# Tuning an antibody Fv against an ArsR family regulator

The target is a bacterial ArsR family transcriptional regulator.

Target sequence: MAKALDPHCRAFQSAIDLLARPWTGLILGLLQGGPLRFSELEERAQGVGAKTLSARLKELEARDVVARHVEAGPPVRVRYALTPRGQAFEGVAAAIERWGRVLVAEEAGPRAKTR

Starting Fv, with VH and VL each numbered sequentially: VH: QVQLVQSGAEVKKPGSSVKVSCKASGYFFLLHDMHWVRQAPGQGLEWIGYIFLYQAKIEYNQKFKDKATITADESTNTAYMELSSLRSEDTAVYYCARGHKAFAYWGQGTLVTVSS VL: DIQMTQSPSTLSASVGDRVTITCSASSSVDDVHWYQQKPGKAPKLLIYTTSNLHSGVPARFSGSGSGTEFTLTISSLQPDDFATYYCHQSDSSTTTFGQGTKVEVK

All structures and binding effects described here are computed predictions, not measurements.

## Design 1: VL Asp30Glu and Asp31Asn

VL Asp30 forms salt bridges with target Arg37 and Arg77, while VL Asp31 pairs with Arg79 but sits near the like-charged Glu71. What happens when the first is lengthened and the second neutralized?

Prediction: Binding is essentially unchanged, and the starting design remains the running best. Glu30 adds a bridge to target Arg79, while Asn31 gives up both attraction and repulsion, so the effects may cancel.

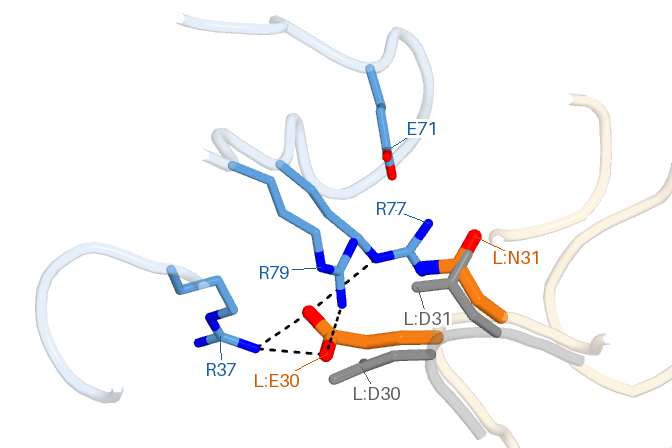
VL Asp30Glu and Asp31Asn beside target Arg37, Glu71, Arg77 and Arg79, with old side chains gray, new ones orange and target residues blue. Throughout, dashed lines are the polar contacts of just the one model drawn; some don't hold up in repeat predictions, and the text doesn't count them.

## Design 2: VH His100Trp

VH His100, in CDR-H3, hydrogen-bonds to target Leu30, Gly33 and Arg44 and rests against Leu36. How does a larger ring fare?

Prediction: Affinity stays about level, and the mutation is not kept. Trp100 lies against target Leu36, Glu40 and Arg44, where its broader surface may offset the lost hydrogen bonds.

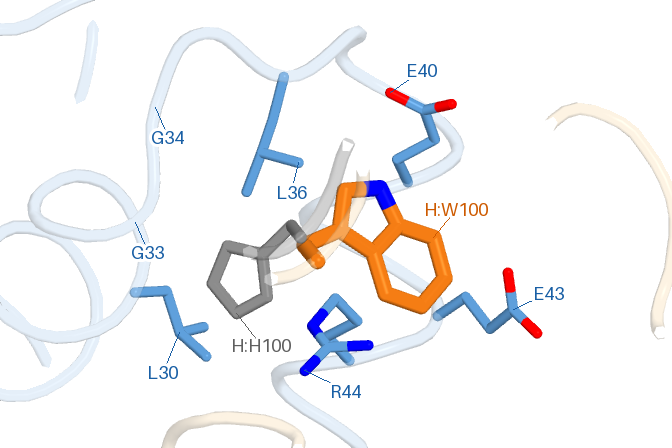
VH His100Trp among target Leu30, Gly33, Leu36, Glu40 and Arg44.

## Design 3: VH Phe28Ile

VH Phe28, in CDR-H1, covers a helical patch of target Gly29, Phe89, Ala93, Ile96 and Glu97. What does a smaller hydrophobic residue do?

Prediction: Binding is about the same, so Phe28 stays. Ile28 touches only target Ala93, suggesting that the ring's wider coverage contributes little.

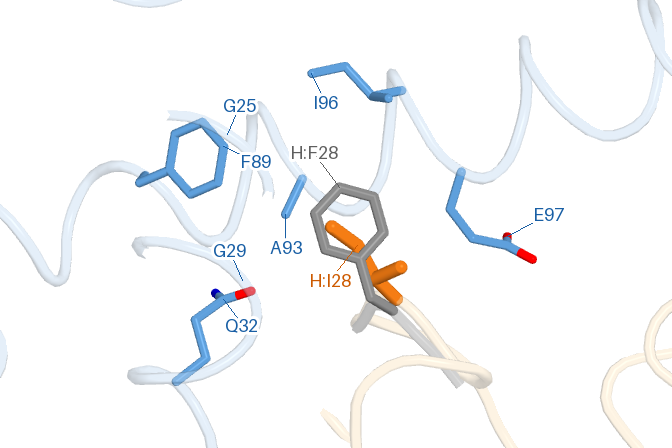
VH Phe28Ile facing target Gly29, Phe89, Ala93, Ile96 and Glu97.

## Design 4: VH Phe52Tyr and Tyr54Arg, VL Asp31Asn

In CDR-H2, VH Phe52 contacts target Leu30 and Arg44, and VH Tyr54 contacts Leu26 and Ala45. VL Asp31 lies by target Glu71 and Arg79. What follows from new hydrogen-bond donors at all three?

Prediction: Affinity rises, and this becomes the running best. Tyr52 bonds to the backbone of target Arg44, and Arg54 to that of Arg44, Ala45 and Gln46. Asn31 trades its charge interactions for a hydrogen bond to target Glu71. Exposed carbonyls at a helix end plausibly suit the VH donors, though no mutation can be credited alone.

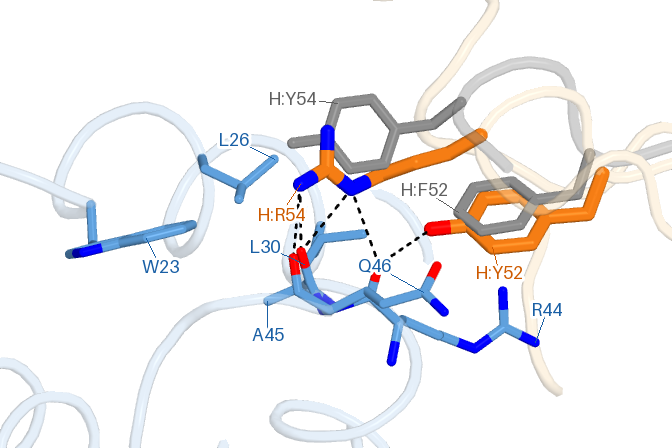
VH Tyr54Arg and Phe52Tyr near target Leu26, Leu30, Arg44, Ala45 and Gln46.

## Design 5: VH Tyr27His and His100Glu, VL Tyr48Phe

VH Tyr27 grazes target Glu97, VH His100 bonds to Leu30, Gly33 and Arg44, and framework VL Tyr48 rests on Pro35. What if all three change?

Prediction: Binding is greatly reduced, and the mutations are dropped. The Fv cannot be placed reliably on the target, so contacts offer no explanation.

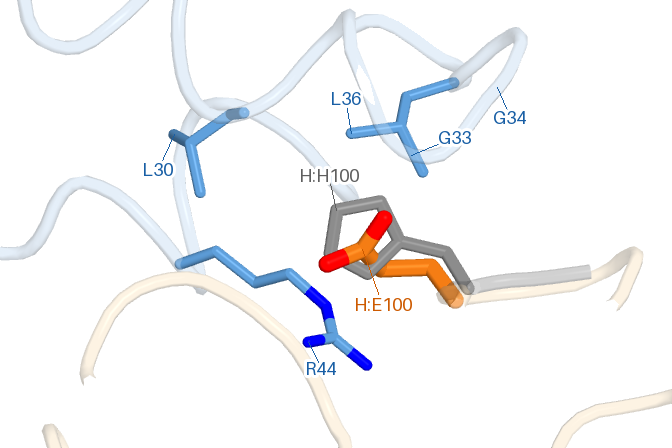
VH His100Glu with target Leu30, Gly33, Leu36 and Arg44.

## Design 6: VH Tyr52Asp

VH Tyr52 lies against target Arg44 and bonds to its backbone. How does an acid compare beside this arginine?

Prediction: Affinity falls sharply, so Tyr52 stays. Asp52 scarcely reaches the arginine, and VH Arg54 loses its bonds to target Ala45 and Gln46. The ring probably provides reach and loop support that a short acid cannot.

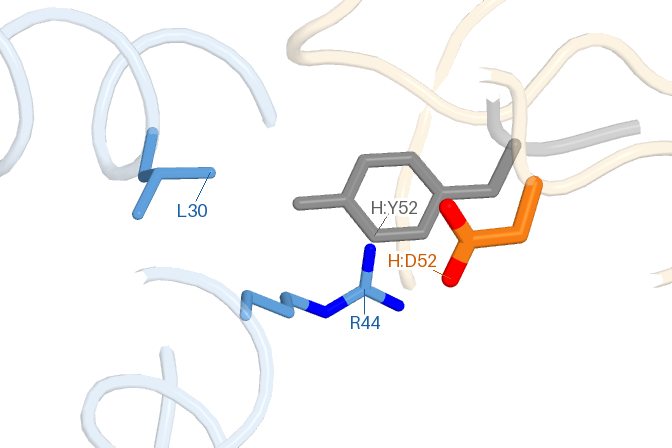
VH Tyr52Asp beside target Leu30 and Arg44.

## Design 7: VH Gly26Lys, Gln55Trp and Gly99Asn

VH Gly26 skims target Glu90, Ala94 and Glu97, VH Gln55 bonds to the Glu43 backbone, and VH Gly99 brushes Gly33. What does extra bulk do at these sites?

Prediction: The design is expected to bind far more weakly and is set aside. No dependable model of the complex emerges. Replacing glycines can distort loops, but that explanation is conjecture here.

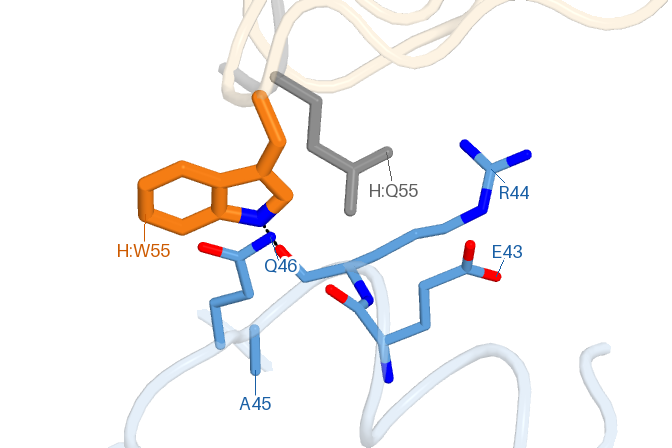
VH Gln55Trp with target Glu43, Arg44, Ala45 and Gln46.

## Design 8: VL Thr49Ser

VL Thr49, in CDR-L2, leans on target Arg79. Does its methyl group matter?

Prediction: Binding hardly changes, and Thr49 is retained. Ser49 loses that contact and only grazes target Pro35, so the contact appears dispensable.

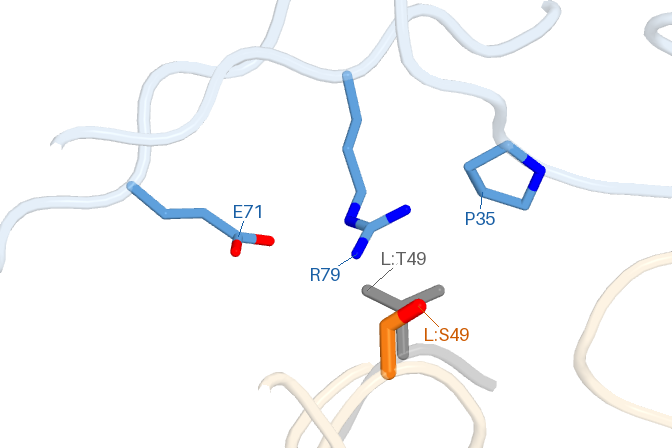
VL Thr49Ser near target Pro35, Glu71 and Arg79.

## Design 9: VH Gly99Tyr, VL Tyr48Asn

VH Gly99 sits lightly against target Gly33, and VL Tyr48 covers Pro35. What if one gains a ring and the other loses one?

Prediction: Affinity drops steeply, and neither mutation is kept. The bound arrangement is too uncertain to interpret. Each position also changes in an earlier design with much weaker predicted binding, but neither is tested alone.

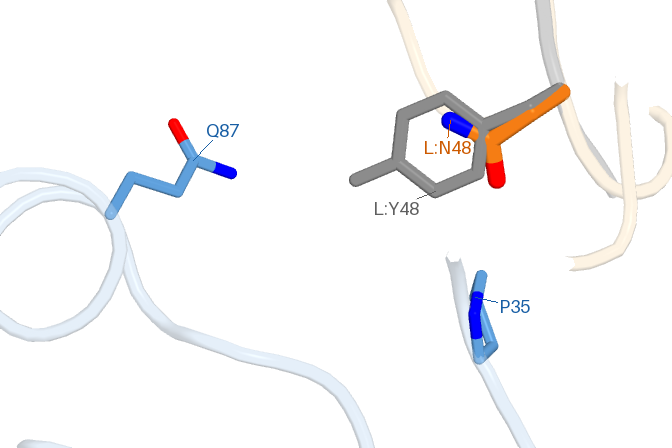
VL Tyr48Asn, laid onto the earlier design's pose, near target Pro35 and Gln87.

## Design 10: VH His32Asn and His100Asp, VL Asp30Glu

VH His32 bonds to the backbone of target Gly29 and Gly33 and touches Gln32. VH His100 bonds to Leu30, Gly33 and Arg44, while VL Asp30 pairs with Arg37 and Arg77. What comes of replacing both histidines and lengthening the acid?

Prediction: Binding is effectively unchanged, and the running best stands. Asp100 gains a salt bridge to target Arg44 and Glu30 one to Arg79. These may balance the backbone bonds lost from VH position 32 to Gly33 and position 100 to Leu30.

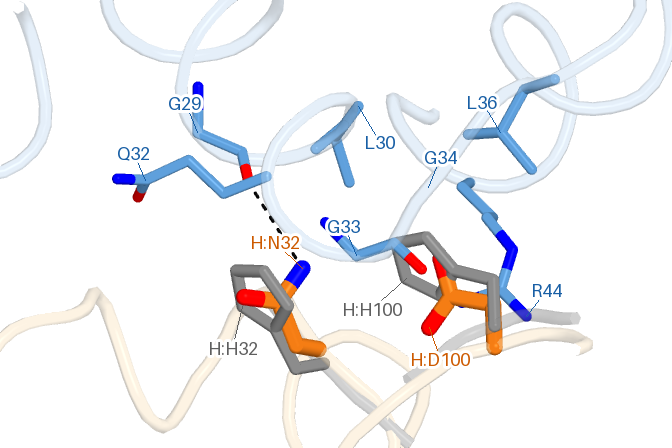
VH His100Asp and His32Asn around target Gly29, Leu30, Gln32, Gly33 and Arg44.

## Design 11: VH His32Ile, VL Asp30Glu

VH His32 still bonds to target Gly29 and Gly33, and VL Asp30 to Arg37 and Arg77. What if the longer acid comes with a hydrophobic residue at VH position 32?

Prediction: Binding is improved, and both mutations enter the running best. Ile32 fits against target Gln32 and Gly33, and Glu30 again reaches Arg79. Histidine's hydrogen bonds disappear, as do those from VH Arg98 to target Gln32 and VH Tyr105 to target Glu90. Glu30 also appears in two neutral designs, which hints that isoleucine's packing helps without proving it.

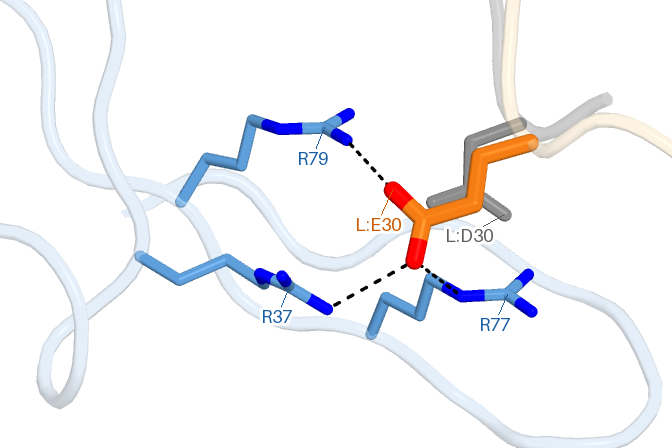
VL Asp30Glu beside target Arg37, Arg77 and Arg79.

## Design 12: VH Phe28Gly, Asp33Glu and Tyr52Trp

VH Phe28 now touches target Gly29 and Ala93, while VH Asp33 and Tyr52 both engage Arg44. What results from removing the first side chain and enlarging the others?

Prediction: The combination is computed to weaken binding greatly and is discarded. Gly28 loses the packing, Glu33 keeps the salt bridge, and Trp52 touches target Arg44 without the backbone bond. VH Arg54 also releases target Gln46. A looser CDR-H1 and a disturbed CDR-H2 could both contribute.

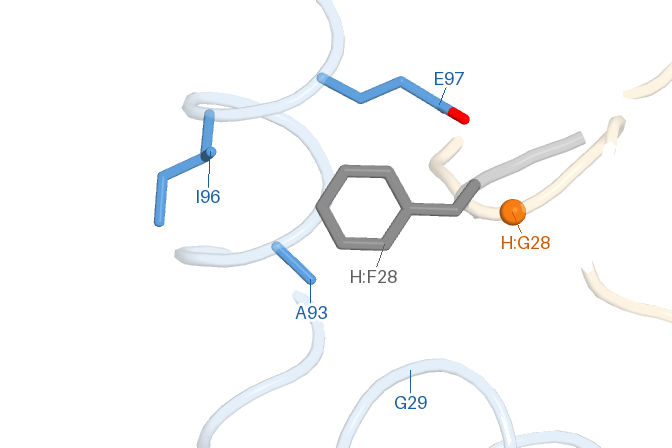
VH Phe28Gly opposite target Gly29, Ala93, Ile96 and Glu97.

## Design 13: VH Arg54Ser and Tyr105Phe

VH Arg54 bonds to the target backbone from Arg44 to Gln46 and touches Leu26, while VH Tyr105 just meets Glu90. What does trimming both do?

Prediction: Affinity falls, so the running best is unchanged. Neither new residue holds a steady target contact, although VH Gln55 picks up a bond to the Arg44 backbone. Losing arginine's reach seems the likelier cause, but the mutations are not separated.

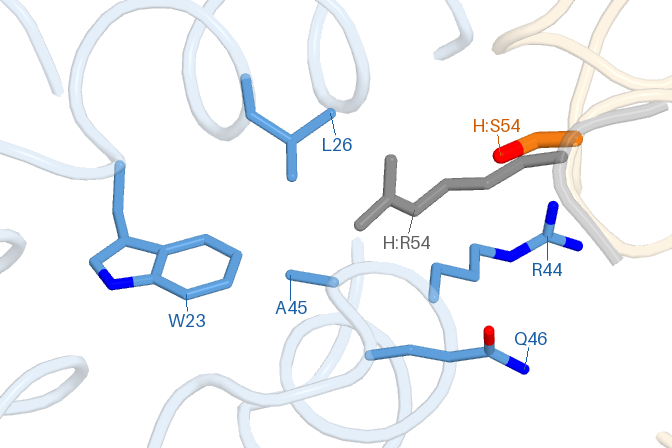
VH Arg54Ser near target Leu26, Arg44, Ala45 and Gln46.

## Design 14: VH Ala104Asp

VH Ala104, in CDR-H3, makes no lasting contact with the target. Does an acid here make a difference?

Prediction: The design is modelled to bind more tightly and becomes the running best. Asp104 only brushes target Gln32, but VH Arg98 regains its bond to the Gln32 backbone and VH Tyr105 its bond to Glu90. The effect may be indirect, with aspartate positioning nearby side chains.

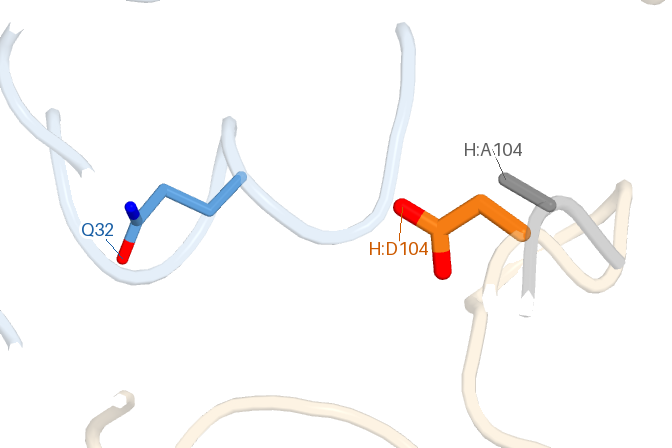
VH Ala104Asp beside target Gln32.

## Design 15: VL Thr49Val

VL Thr49 rests against target Arg79. What happens when a methyl replaces its hydroxyl?

Prediction: Affinity is much the same, and the mutation is left out. Val49 makes only glancing contact with target Pro35, Glu71 and Arg79. As with serine, this suggests a tolerant position.

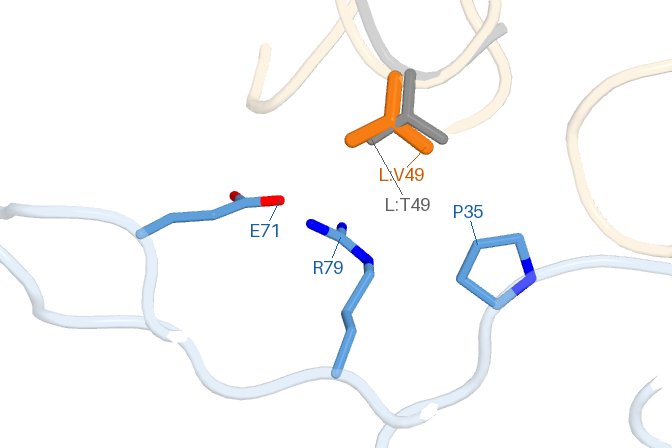
VL Thr49Val with target Pro35, Glu71 and Arg79.

## The final design and what the target wants

Design 14 is the overall best, with predicted binding far stronger than at the start. It carries VH His32Ile, Phe52Tyr, Tyr54Arg and Ala104Asp, plus VL Asp30Glu and Asp31Asn.

Final sequence: VH: QVQLVQSGAEVKKPGSSVKVSCKASGYFFLLIDMHWVRQAPGQGLEWIGYIYLRQAKIEYNQKFKDKATITADESTNTAYMELSSLRSEDTAVYYCARGHKAFDYWGQGTLVTVSS VL: DIQMTQSPSTLSASVGDRVTITCSASSSVENVHWYQQKPGKAPKLLIYTTSNLHSGVPARFSGSGSGTEFTLTISSLQPDDFATYYCHQSDSSTTTFGQGTKVEVK

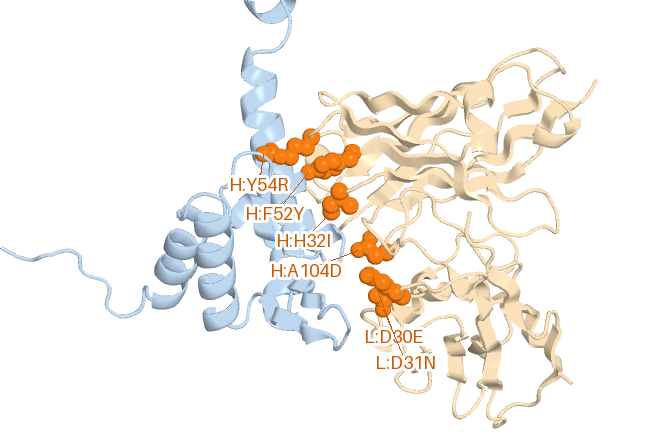
The final complex, with the target pale blue, the binder pale orange and side chains that differ from the start as orange spheres.

The predictions favor a binder that surrounds target Arg44, with an acid at VH 33, tyrosine at VH 52, and a long donor such as arginine at VH 54 to reach the backbone. They also favor hydrophobic VH Ile32 against target Gln32 and Gly33, an acid at VL 30 facing Arg37 and Arg77, and VH Asp104 in a supporting role.

Other positions have latitude: VH 28 accepts phenylalanine or isoleucine, VH 100 histidine or tryptophan, and VL 49 several small residues. The clearest thing to avoid is a short acid at VH 52. On the less direct evidence of combined mutations, the predictions also discourage stripping VH 28, shortening VH 54, enlarging VH Gly99 or replacing VL Tyr48.